# Reshaping a minibinder against Ras homolog family member Ga

The target is Ras homolog family member Ga, a Rho-family small GTPase from the fish family Serrasalmidae.

Target sequence, possibly a single domain: IIKICSVKCVVAGDKAVGKTELLNNTNEKITVGSKSIKLVLRETIGQNQDDRSRPVAYGGTNVFILCFSISNRRSFDNIKVMWYPEVSQHSPEVPFLLVGTKKDLRRDLKKQNLTPVTKKQGKALAKEIKAVKYLECSTVEGGEGVKEVFEEAVRAYLNSSKSSKSFCALL

Starting minibinder, 71 residues: NELEADRREYRLLIRLLVRAFKRYLRIIRRIRRRGGGNGELERRVNELFRRIHRAFRRRMQRALERIDAQQ

Predicted complex (target, then binder):
């Protein structure tokens, strides 16, 4: 009898980057390799540095997704100055991805002579903060790239040294 | 002008906080390698960084408010 492995994934990032929409565009059961995975999905609430309740929700997290909006440079800055520091302080051994949302807006912003966050900038930040991977997605048009985000989040957990002791890693 | 000065301050605060966090990480890793993880020294370093982080974030927010007020 094959048991379903659970993976707790926490999505962190500013309000309005589309965290809720990202969660709503994935199935709670996915297949990664030959394994059936149940995703336990949570998102951060609030952006106040003094909100002491937010880190309590980080307990038991297997992988983080740090999100920013490609259309909002302040949300990108906040990866460096809030979300990465906070997650790293409270969960130092837990792997994380960096994800740029709303990639569908990039063309429109460029046509308006506005400067969206570039793919090169996202990749550079991921390298700087040692994220496992940088990915981009959109929550419109059926959620382009969202499936890959959660598949790669699960792979990041399964490949980490902590996952080698879990039932998921022992199959 | 004032807008450009506020934008320069915001960018500078980002750079300084990133530098401070990198220093914090080096200190924490050193403590943990010496077997001091979850001990008194690590707790004190964590609290110091929390205070620094809060101060930078407040200054960054004030700079953003000034920038927004000028647009």
């Amino acid at each position: 009898i094959i048991k379903i492995c659970s993976v707790k994934c926490v999505v962190a990032g500013d309000k309005a980057v589309g965290k809720t929409e990202l969660l709503n565009n994935t199935n709670e059961k996915i297949t990664v390799g030959s394994k059936s995975i149940k995703l336990v999905l949570r998102e951060t609430i609030g952006q106040n540095q003094d909100d002491r309740s937010r880190p309590v929700a980080y307990g038991g997290t297997n992988v983080f997704i740090l999100c920013f909006s490609i259309s909002n440079r302040r949300s990108f800055d906040n990866i460096k100055v809030m979300w990465y520091p906070e997650v790293s302080q409270h969960s130092p051994e837990v792997p994380f991805l960096l994800v740029g949302t709303k990639k569908d807006l990039r063309r429109d912003l460029k046509k308006q002579n506005l400067t969206p966050v570039t793919k090169k900038q996202g990749k550079a930040l991921a390298k700087e903060i040692k994220a496992v991977k940088y990915l981009e997605c959109s929550t419109v048009e059926g959620g382009e790239g969202v499936k890959e985000v959660f598949e790669e989040a699960v792979r990041a957990y399964l490949n980490s040294s902590k996952s080698s002791k879990s039932f998921c890693a022992l199959l | 002008n004032e807008l450009e000065a506020d934008r320069r301050e915001y960018r500078l605060l980002i750079r300084l906080l990133v530098r401070a966090f990198k220093r914090y990480l080096r200190i924490i890793r050193r403590i943990r390698r010496r077997g001091g993880g979850n001990g008194e020294l690590e707790r004190r370093v964590n609290e110091l960084f929390r205070r620094i982080h809060r101060a930078f974030r407040r200054r960054m927010q004030r700079a953003l408010e000034r920038i927004d007020a000028q647009q």

The site centers on a helical stretch of the target from Arg74 to Gln89, where Val81, Met82, Tyr84 and Pro85 form a largely nonpolar patch among polar and charged neighbors. The binder faces it with two helices. All structures and outcomes here are computed predictions rather than measurements.

Each step makes one or more mutations in the current lead, the best binder so far, and is compared with that lead.

## The central patch and its Ser88 edge

Step 1 applies Ile14Asn/Tyr24Thr/Arg32Leu to the starting design. In short, predicted binding is far worse. In the lead, binder Ile14 rests against target Asp77 and Val81, Tyr24 lies against target Gln89, and Arg32 grazes target Pro92.

The variant cannot be placed reliably on the target, so its contacts are unknown. A polar asparagine beside a nonpolar valine is a plausible cost, but the three mutations cannot be separated. None is kept.

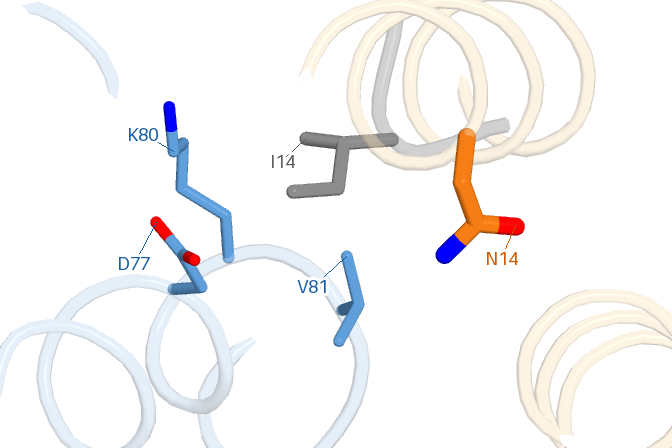
Ile14Asn, laid onto the earlier design's pose, with the old side chain in gray, the new one in orange, and target Asp77, Lys80 and Val81 in blue. In every panel, a dashed line is a polar contact in that particular model; the discussion ignores those that don't recur across predictions.

Step 2 tries Leu17Phe/Tyr24His/His53Tyr, which appears unfavorable to predicted binding. Binder Phe17 keeps leucine's contact with target Val81 and also reaches Pro85. His24 hydrogen-bonds to target Gln89, where tyrosine packs in the lead. Tyr53 retains histidine's hydrogen bond to the target's Val81 backbone and adds packing against Gln49 and Val81.

These contacts look reasonable and do not explain the decline. The starting design remains the lead.

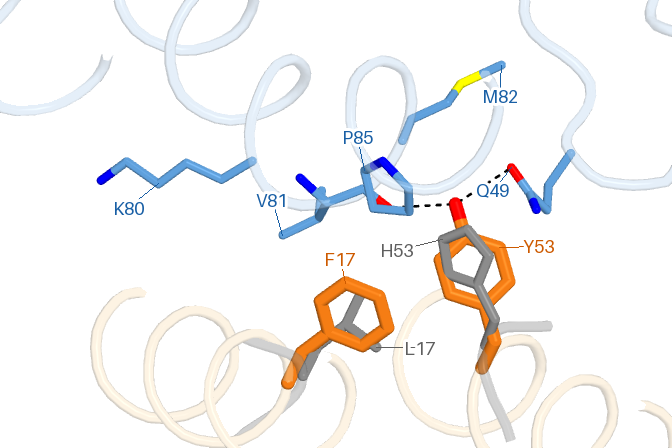
His53Tyr and Leu17Phe with target Gln49, Lys80, Val81, Met82 and Pro85.

Step 3 makes Ile28Arg, and modelled binding moves upward. Binder Ile28 has no lasting contact with the target, whereas arginine hydrogen-bonds to the backbone of target Ser88. Its length and hydrogen-bond donors probably let it reach a carbonyl that isoleucine cannot use.

On the binder's second helix, Phe49 now meets target Pro85, while binder Arg54 and Arg57 form salt bridges with target Asp51. Ile28Arg is carried forward.

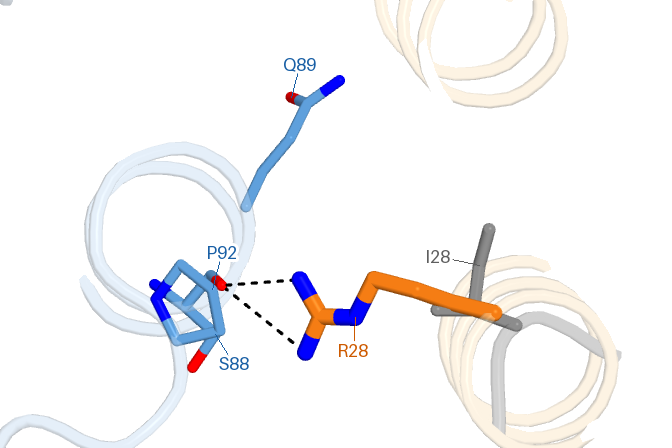
Ile28Arg with target Ser88, Gln89 and Pro92.

Step 4 adds Leu17Phe/Arg51Pro/Met60Ile. In a word, the prediction is better. Binder Phe17 again extends from target Val81 to Pro85, and Ile60 takes over methionine's packing against that valine. Binder position 51 makes no consistent target contact as either arginine or proline. Elsewhere, binder Lys22 gains a salt bridge to target Glu128 and Arg57 bonds to the target's Gln47 backbone, while some second-helix contacts disappear.

A broad aromatic ring plausibly suits the nonpolar patch, but Phe17 also appears in the unfavorable step 2, so it cannot take the credit alone. Nor does this result recommend proline, which usually strains helices. All three mutations enter the current lead.

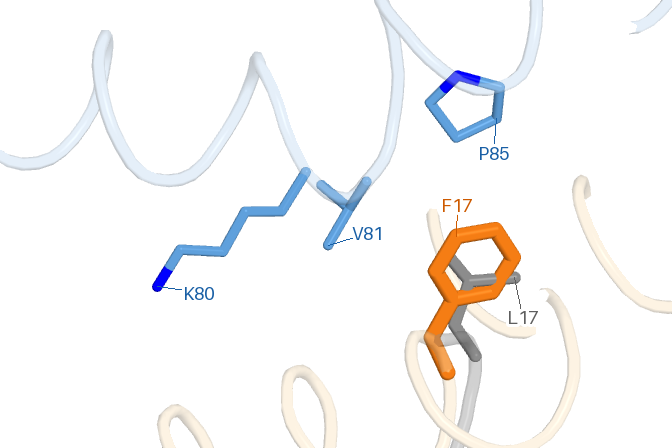
Leu17Phe with target Lys80, Val81 and Pro85.

## Along the binder's first helix

Step 5 introduces Tyr10His/Val18Lys/Arg28Ser, which seems strongly unfavorable to computed binding. In the lead, binder Tyr10 both packs against and hydrogen-bonds to target Asp77, Val18 brushes target Lys80 and Glu128, and Arg28 holds the target's Ser88 backbone.

No dependable bound arrangement emerges for the variant. The shorter histidine and serine may fall short of their partners, and the new lysine may be repelled by target Lys80, but these are only inferences. The lead stays.

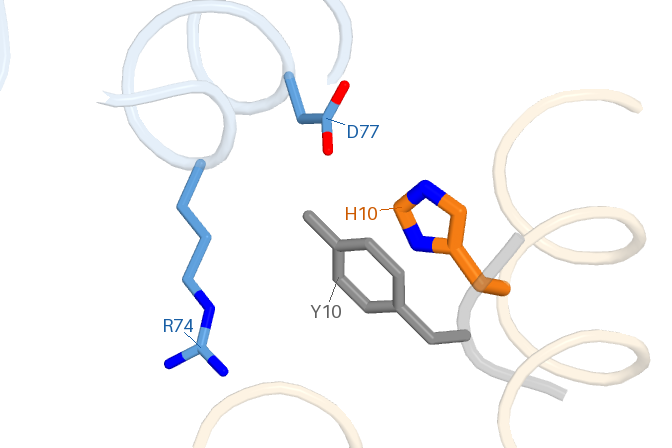
Tyr10His, laid onto the earlier design's pose, with target Arg74 and Asp77.

Step 6 tests Tyr24Asn, and predicted binding moves downward. Binder Tyr24 leans on target Gln89, while the smaller asparagine finds no stable partner. The bond from binder Arg28 to target Ser88 and the salt bridge from Lys22 to target Glu128 also vanish, although Leu25 gains contact with target Ser88.

The tyrosine ring may help seat this part of the helix so that its neighbors can reach their partners. Tyr24 is retained.

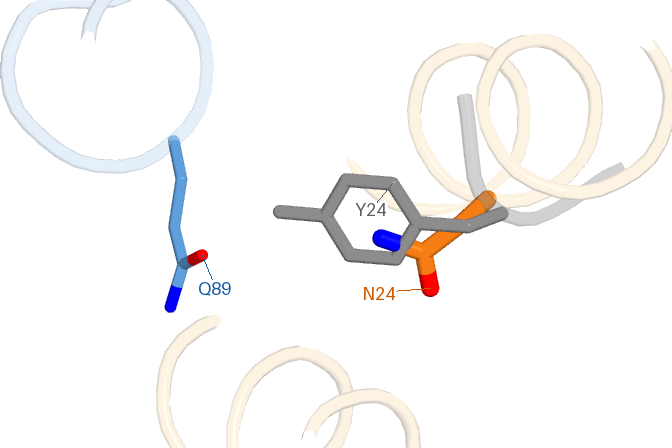
Tyr24Asn with target Gln89.

Step 7 makes Arg28Ile, restoring the starting residue. The one-word summary of the prediction is worse. Isoleucine only skims target Pro92, and its side chain cannot hydrogen-bond to Ser88. Salt bridges from binder Lys22 to target Glu128 and from binder Arg32 to target Glu93 are lost too.

Reversing a mutation checks whether it still matters after other changes. Here the result agrees with step 3, and Arg28 stays.

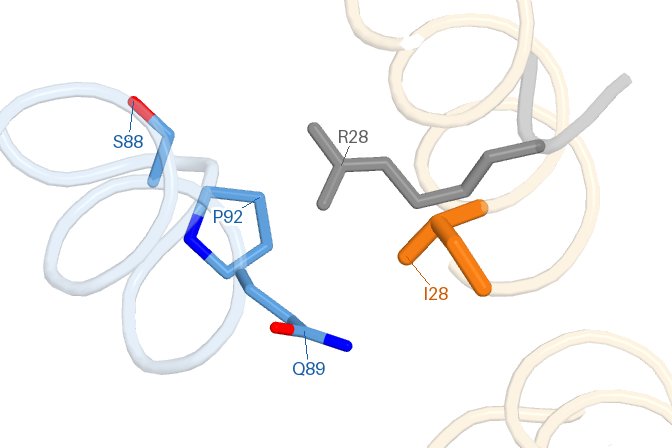
Arg28Ile with target Ser88, Gln89 and Pro92.

## The binder's ends and its central face

Step 8 tries Glu65Asp, which seems inconsequential for predicted binding. Neither side chain holds a contact with the target, and the charge is unchanged, which probably explains the result. Binder His53 picks up a hydrogen bond to target Gln89 without evident benefit. The mutation is not adopted.

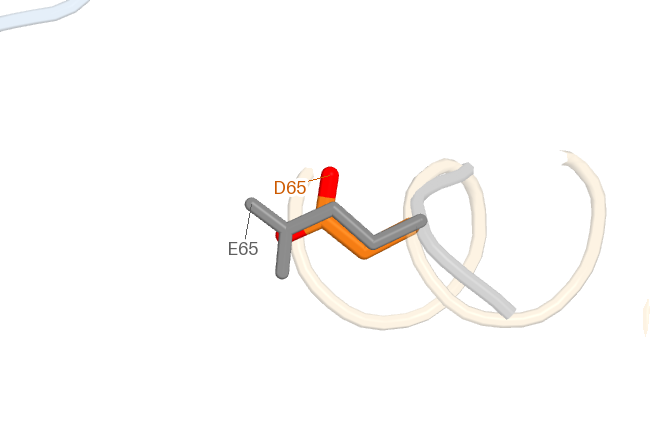
Glu65Asp, with no target residue near enough to draw.

Step 9 makes Glu4Ala, and modelled binding moves neither up nor down. Binder position 4 does not engage the target with either residue, and no contacts shift elsewhere. Alanine generally favors helices, but that brings no visible advantage at this interface. The lead keeps Glu4.

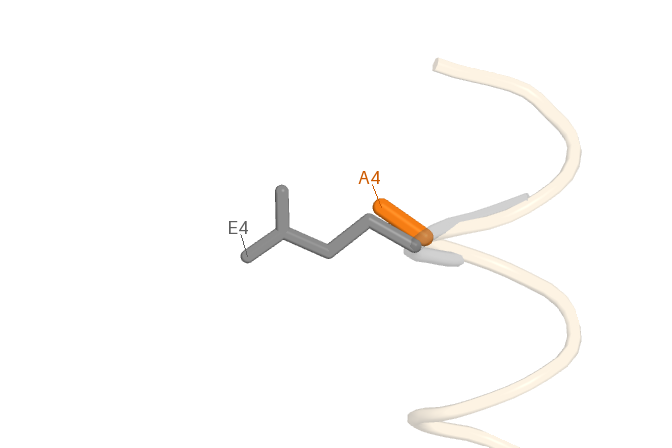
Glu4Ala, with no target residue within drawing range.

Step 10 tests Phe21Thr. Put briefly, predicted binding is far worse. Binder Phe21 spreads across target Tyr84, Pro85 and Gln89. Threonine still touches Tyr84 and Pro85 but misses Gln89, and binder Arg28 and His53 lose their hydrogen bonds to the target backbone.

Touching a residue is different from covering it: small, partly polar threonine probably buries much less of the patch and lets the binder settle differently. This single mutation makes a clear case for Phe21, which is kept.

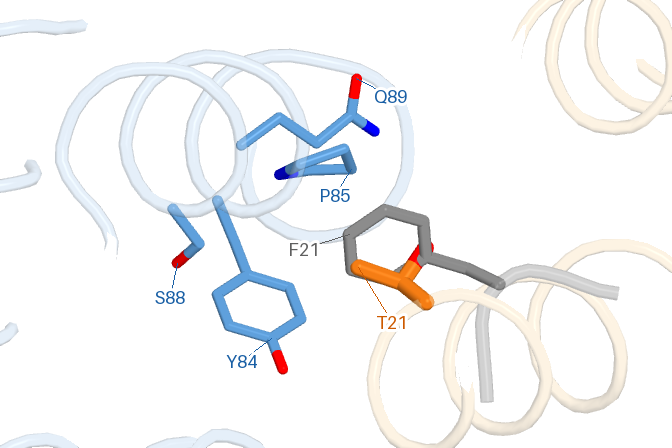
Phe21Thr with target Tyr84, Pro85, Ser88 and Gln89.

Step 11 introduces Leu64Val, which appears to make little difference to computed binding. Both side chains sit against target Arg74, suggesting that a smaller aliphatic group suffices here. Binder Phe49 and His53 gain contacts with target Gln89, with no net improvement. The lead keeps Leu64.

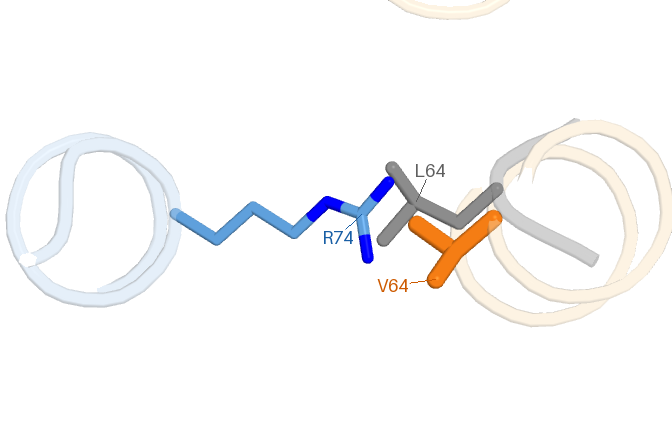
Leu64Val with target Arg74.

Step 12 combines Phe17Ile/Arg32Tyr/Asn46Glu, and predicted binding moves sharply downward. In the lead, binder Phe17 covers target Val81 and Pro85, Arg32 lies against target Pro92 and pairs with Glu93, and Asn46 lightly touches target Gln89.

The variant's position on the target is too uncertain to read. Tyrosine cannot replace a salt bridge, and isoleucine may cover less than phenylalanine, but neither effect is isolated. The set is discarded.

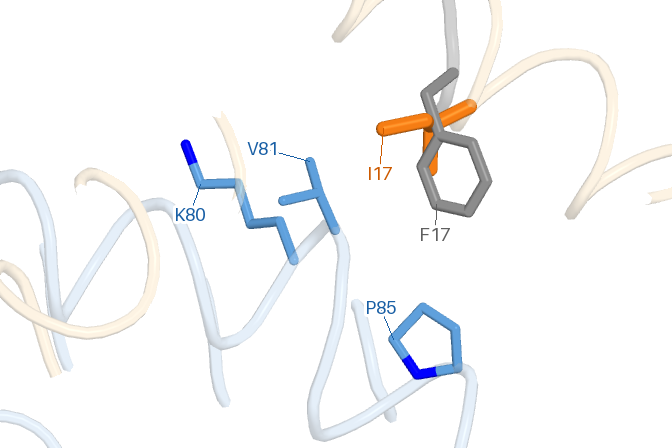
Phe17Ile, laid onto the earlier design's pose, with target Lys80, Val81 and Pro85.

Step 13 applies Phe17Asp/Arg28His/Phe49Tyr. Summed up, the computed outcome is far worse. The mutations replace the binder's ring over target Val81 and Pro85, its arginine bonded to target Ser88, and a phenylalanine at the fringe of target Gln89.

Again there is no trustworthy complex to inspect. Burying a charged aspartate on nonpolar surface is likely costly, and histidine lacks arginine's reach, though the share of each is unknown. The lead is unchanged.

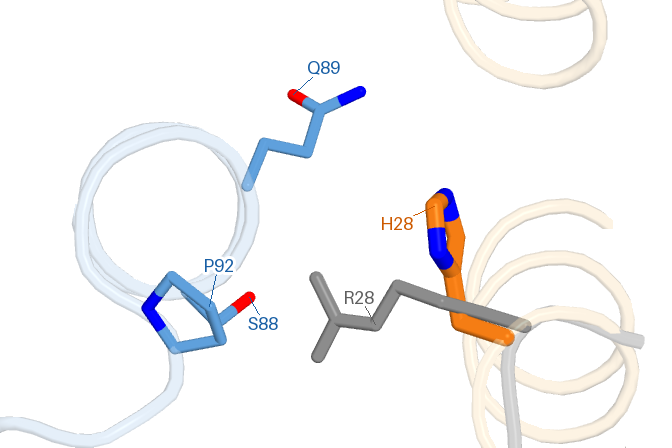
Arg28His, laid onto the earlier design's pose, with target Ser88, Gln89 and Pro92.

## The charged rim

Step 14 makes Arg57Glu, which looks unfavorable to predicted binding. Binder Arg57 hydrogen-bonds to the target's Gln47 backbone and rests on Met82, although it sits near the like charge of target Arg54. Glutamate makes only glancing contact with target Val81 and Met82.

Either the lost contacts or the new negative charge, in the neighborhood of target Asp51, could be responsible. This step alone cannot distinguish them. Arg57 stays.

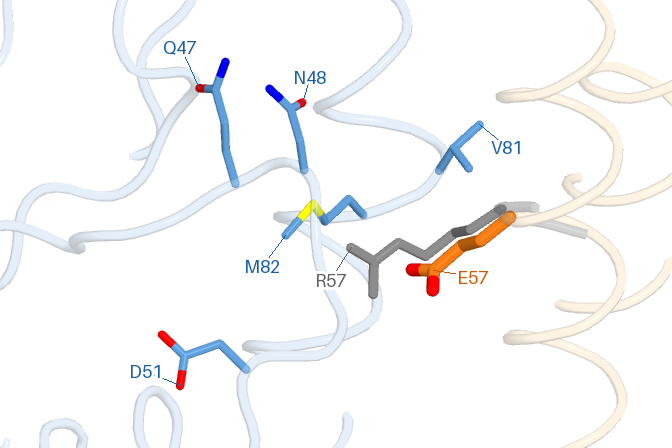
Arg57Glu with target Gln47, Asn48, Asp51, Val81 and Met82.

Step 15 tries Lys22His/Asn46Glu/Asp68Tyr, and modelled binding moves steeply downward. Binder position 22 trades its salt bridge with target Glu128 for packing and a hydrogen bond with target Tyr84. Glu46 turns a faint contact with target Gln89 into packing and a hydrogen bond. Tyr68 scarcely reaches target Arg74, with which aspartate forms a salt bridge.

The pairing of binder Arg32 with target Glu93 also breaks. The new hydrogen bonds apparently do not make up for the lost charge pairs, though no single mutation can be blamed. None is kept.

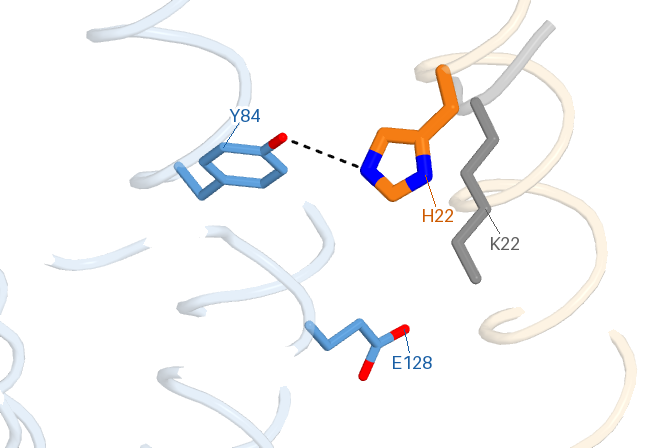
Lys22His with target Tyr84 and Glu128.

Step 16 tests Arg57Gly. In a word, the predicted effect is neutral. Glycine gives up arginine's contacts with target Gln47 and Met82, avoids the like charge of target Arg54, and just brushes target Gln49. Meanwhile, binder His53 bonds to target Gln89 and binder Arg54 packs against target Asp50.

Since the side chain can go at little cost, the decline in step 14 more likely reflects adding glutamate than losing arginine. The lead keeps Arg57.

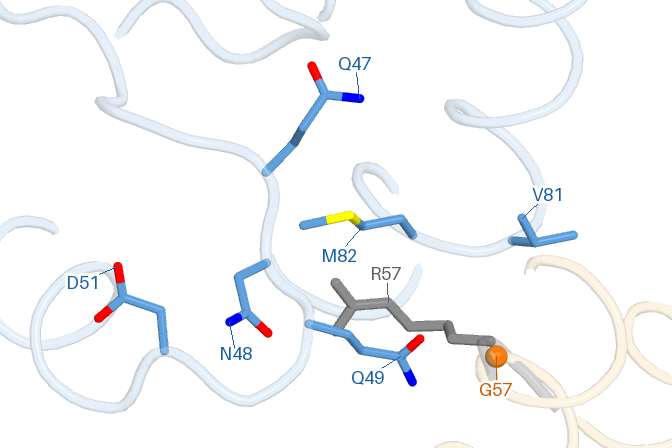
Arg57Gly with target Gln47, Asn48, Gln49, Asp51, Val81 and Met82.

## The whole interface

The best design overall comes from step 4 and carries Leu17Phe/Ile28Arg/Arg51Pro/Met60Ile. It is predicted to bind far better than the starting design, and its interface is modelled with confidence.

Final sequence: NELEADRREYRLLIRLFVRAFKRYLRIRRRIRRRGGGNGELERRVNELFRPIHRAFRRRIQRALERIDAQQ

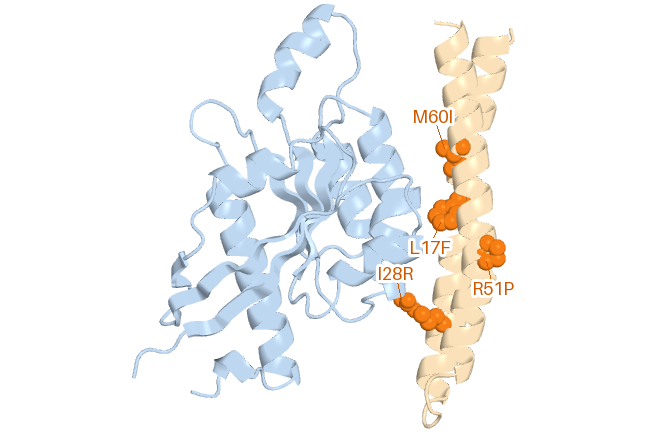
The final complex, with the target in pale blue, the binder in pale orange, and side chains that differ from the start as orange spheres.

The predictions favor a binder that covers the target's Val81, Tyr84 and Pro85 with nonpolar side chains. Single mutations give the clearest support for a large aromatic at binder position 21, tyrosine at 24 against target Gln89, and arginine at 28 reaching the target's Ser88 backbone. Binder Ile14, Phe17 and Ile60 complete the nonpolar face, and Tyr10 and His53 hydrogen-bond to target Asp77 and the Val81 backbone, although these positions are tested only in combinations.

Around the rim, the predictions appear to favor complementary charges: binder Lys22, Arg32 and Asp68 opposite target Glu128, Glu93 and Arg74, respectively, again on evidence from combined mutations. They tolerate Glu4Ala, Arg57Gly, Leu64Val and Glu65Asp. They disfavor small polar replacements at binder positions 21 and 24, isoleucine at 28, glutamate at 57, and combinations that put polar or charged groups at 14 or 17 or strip away the rim's salt bridges.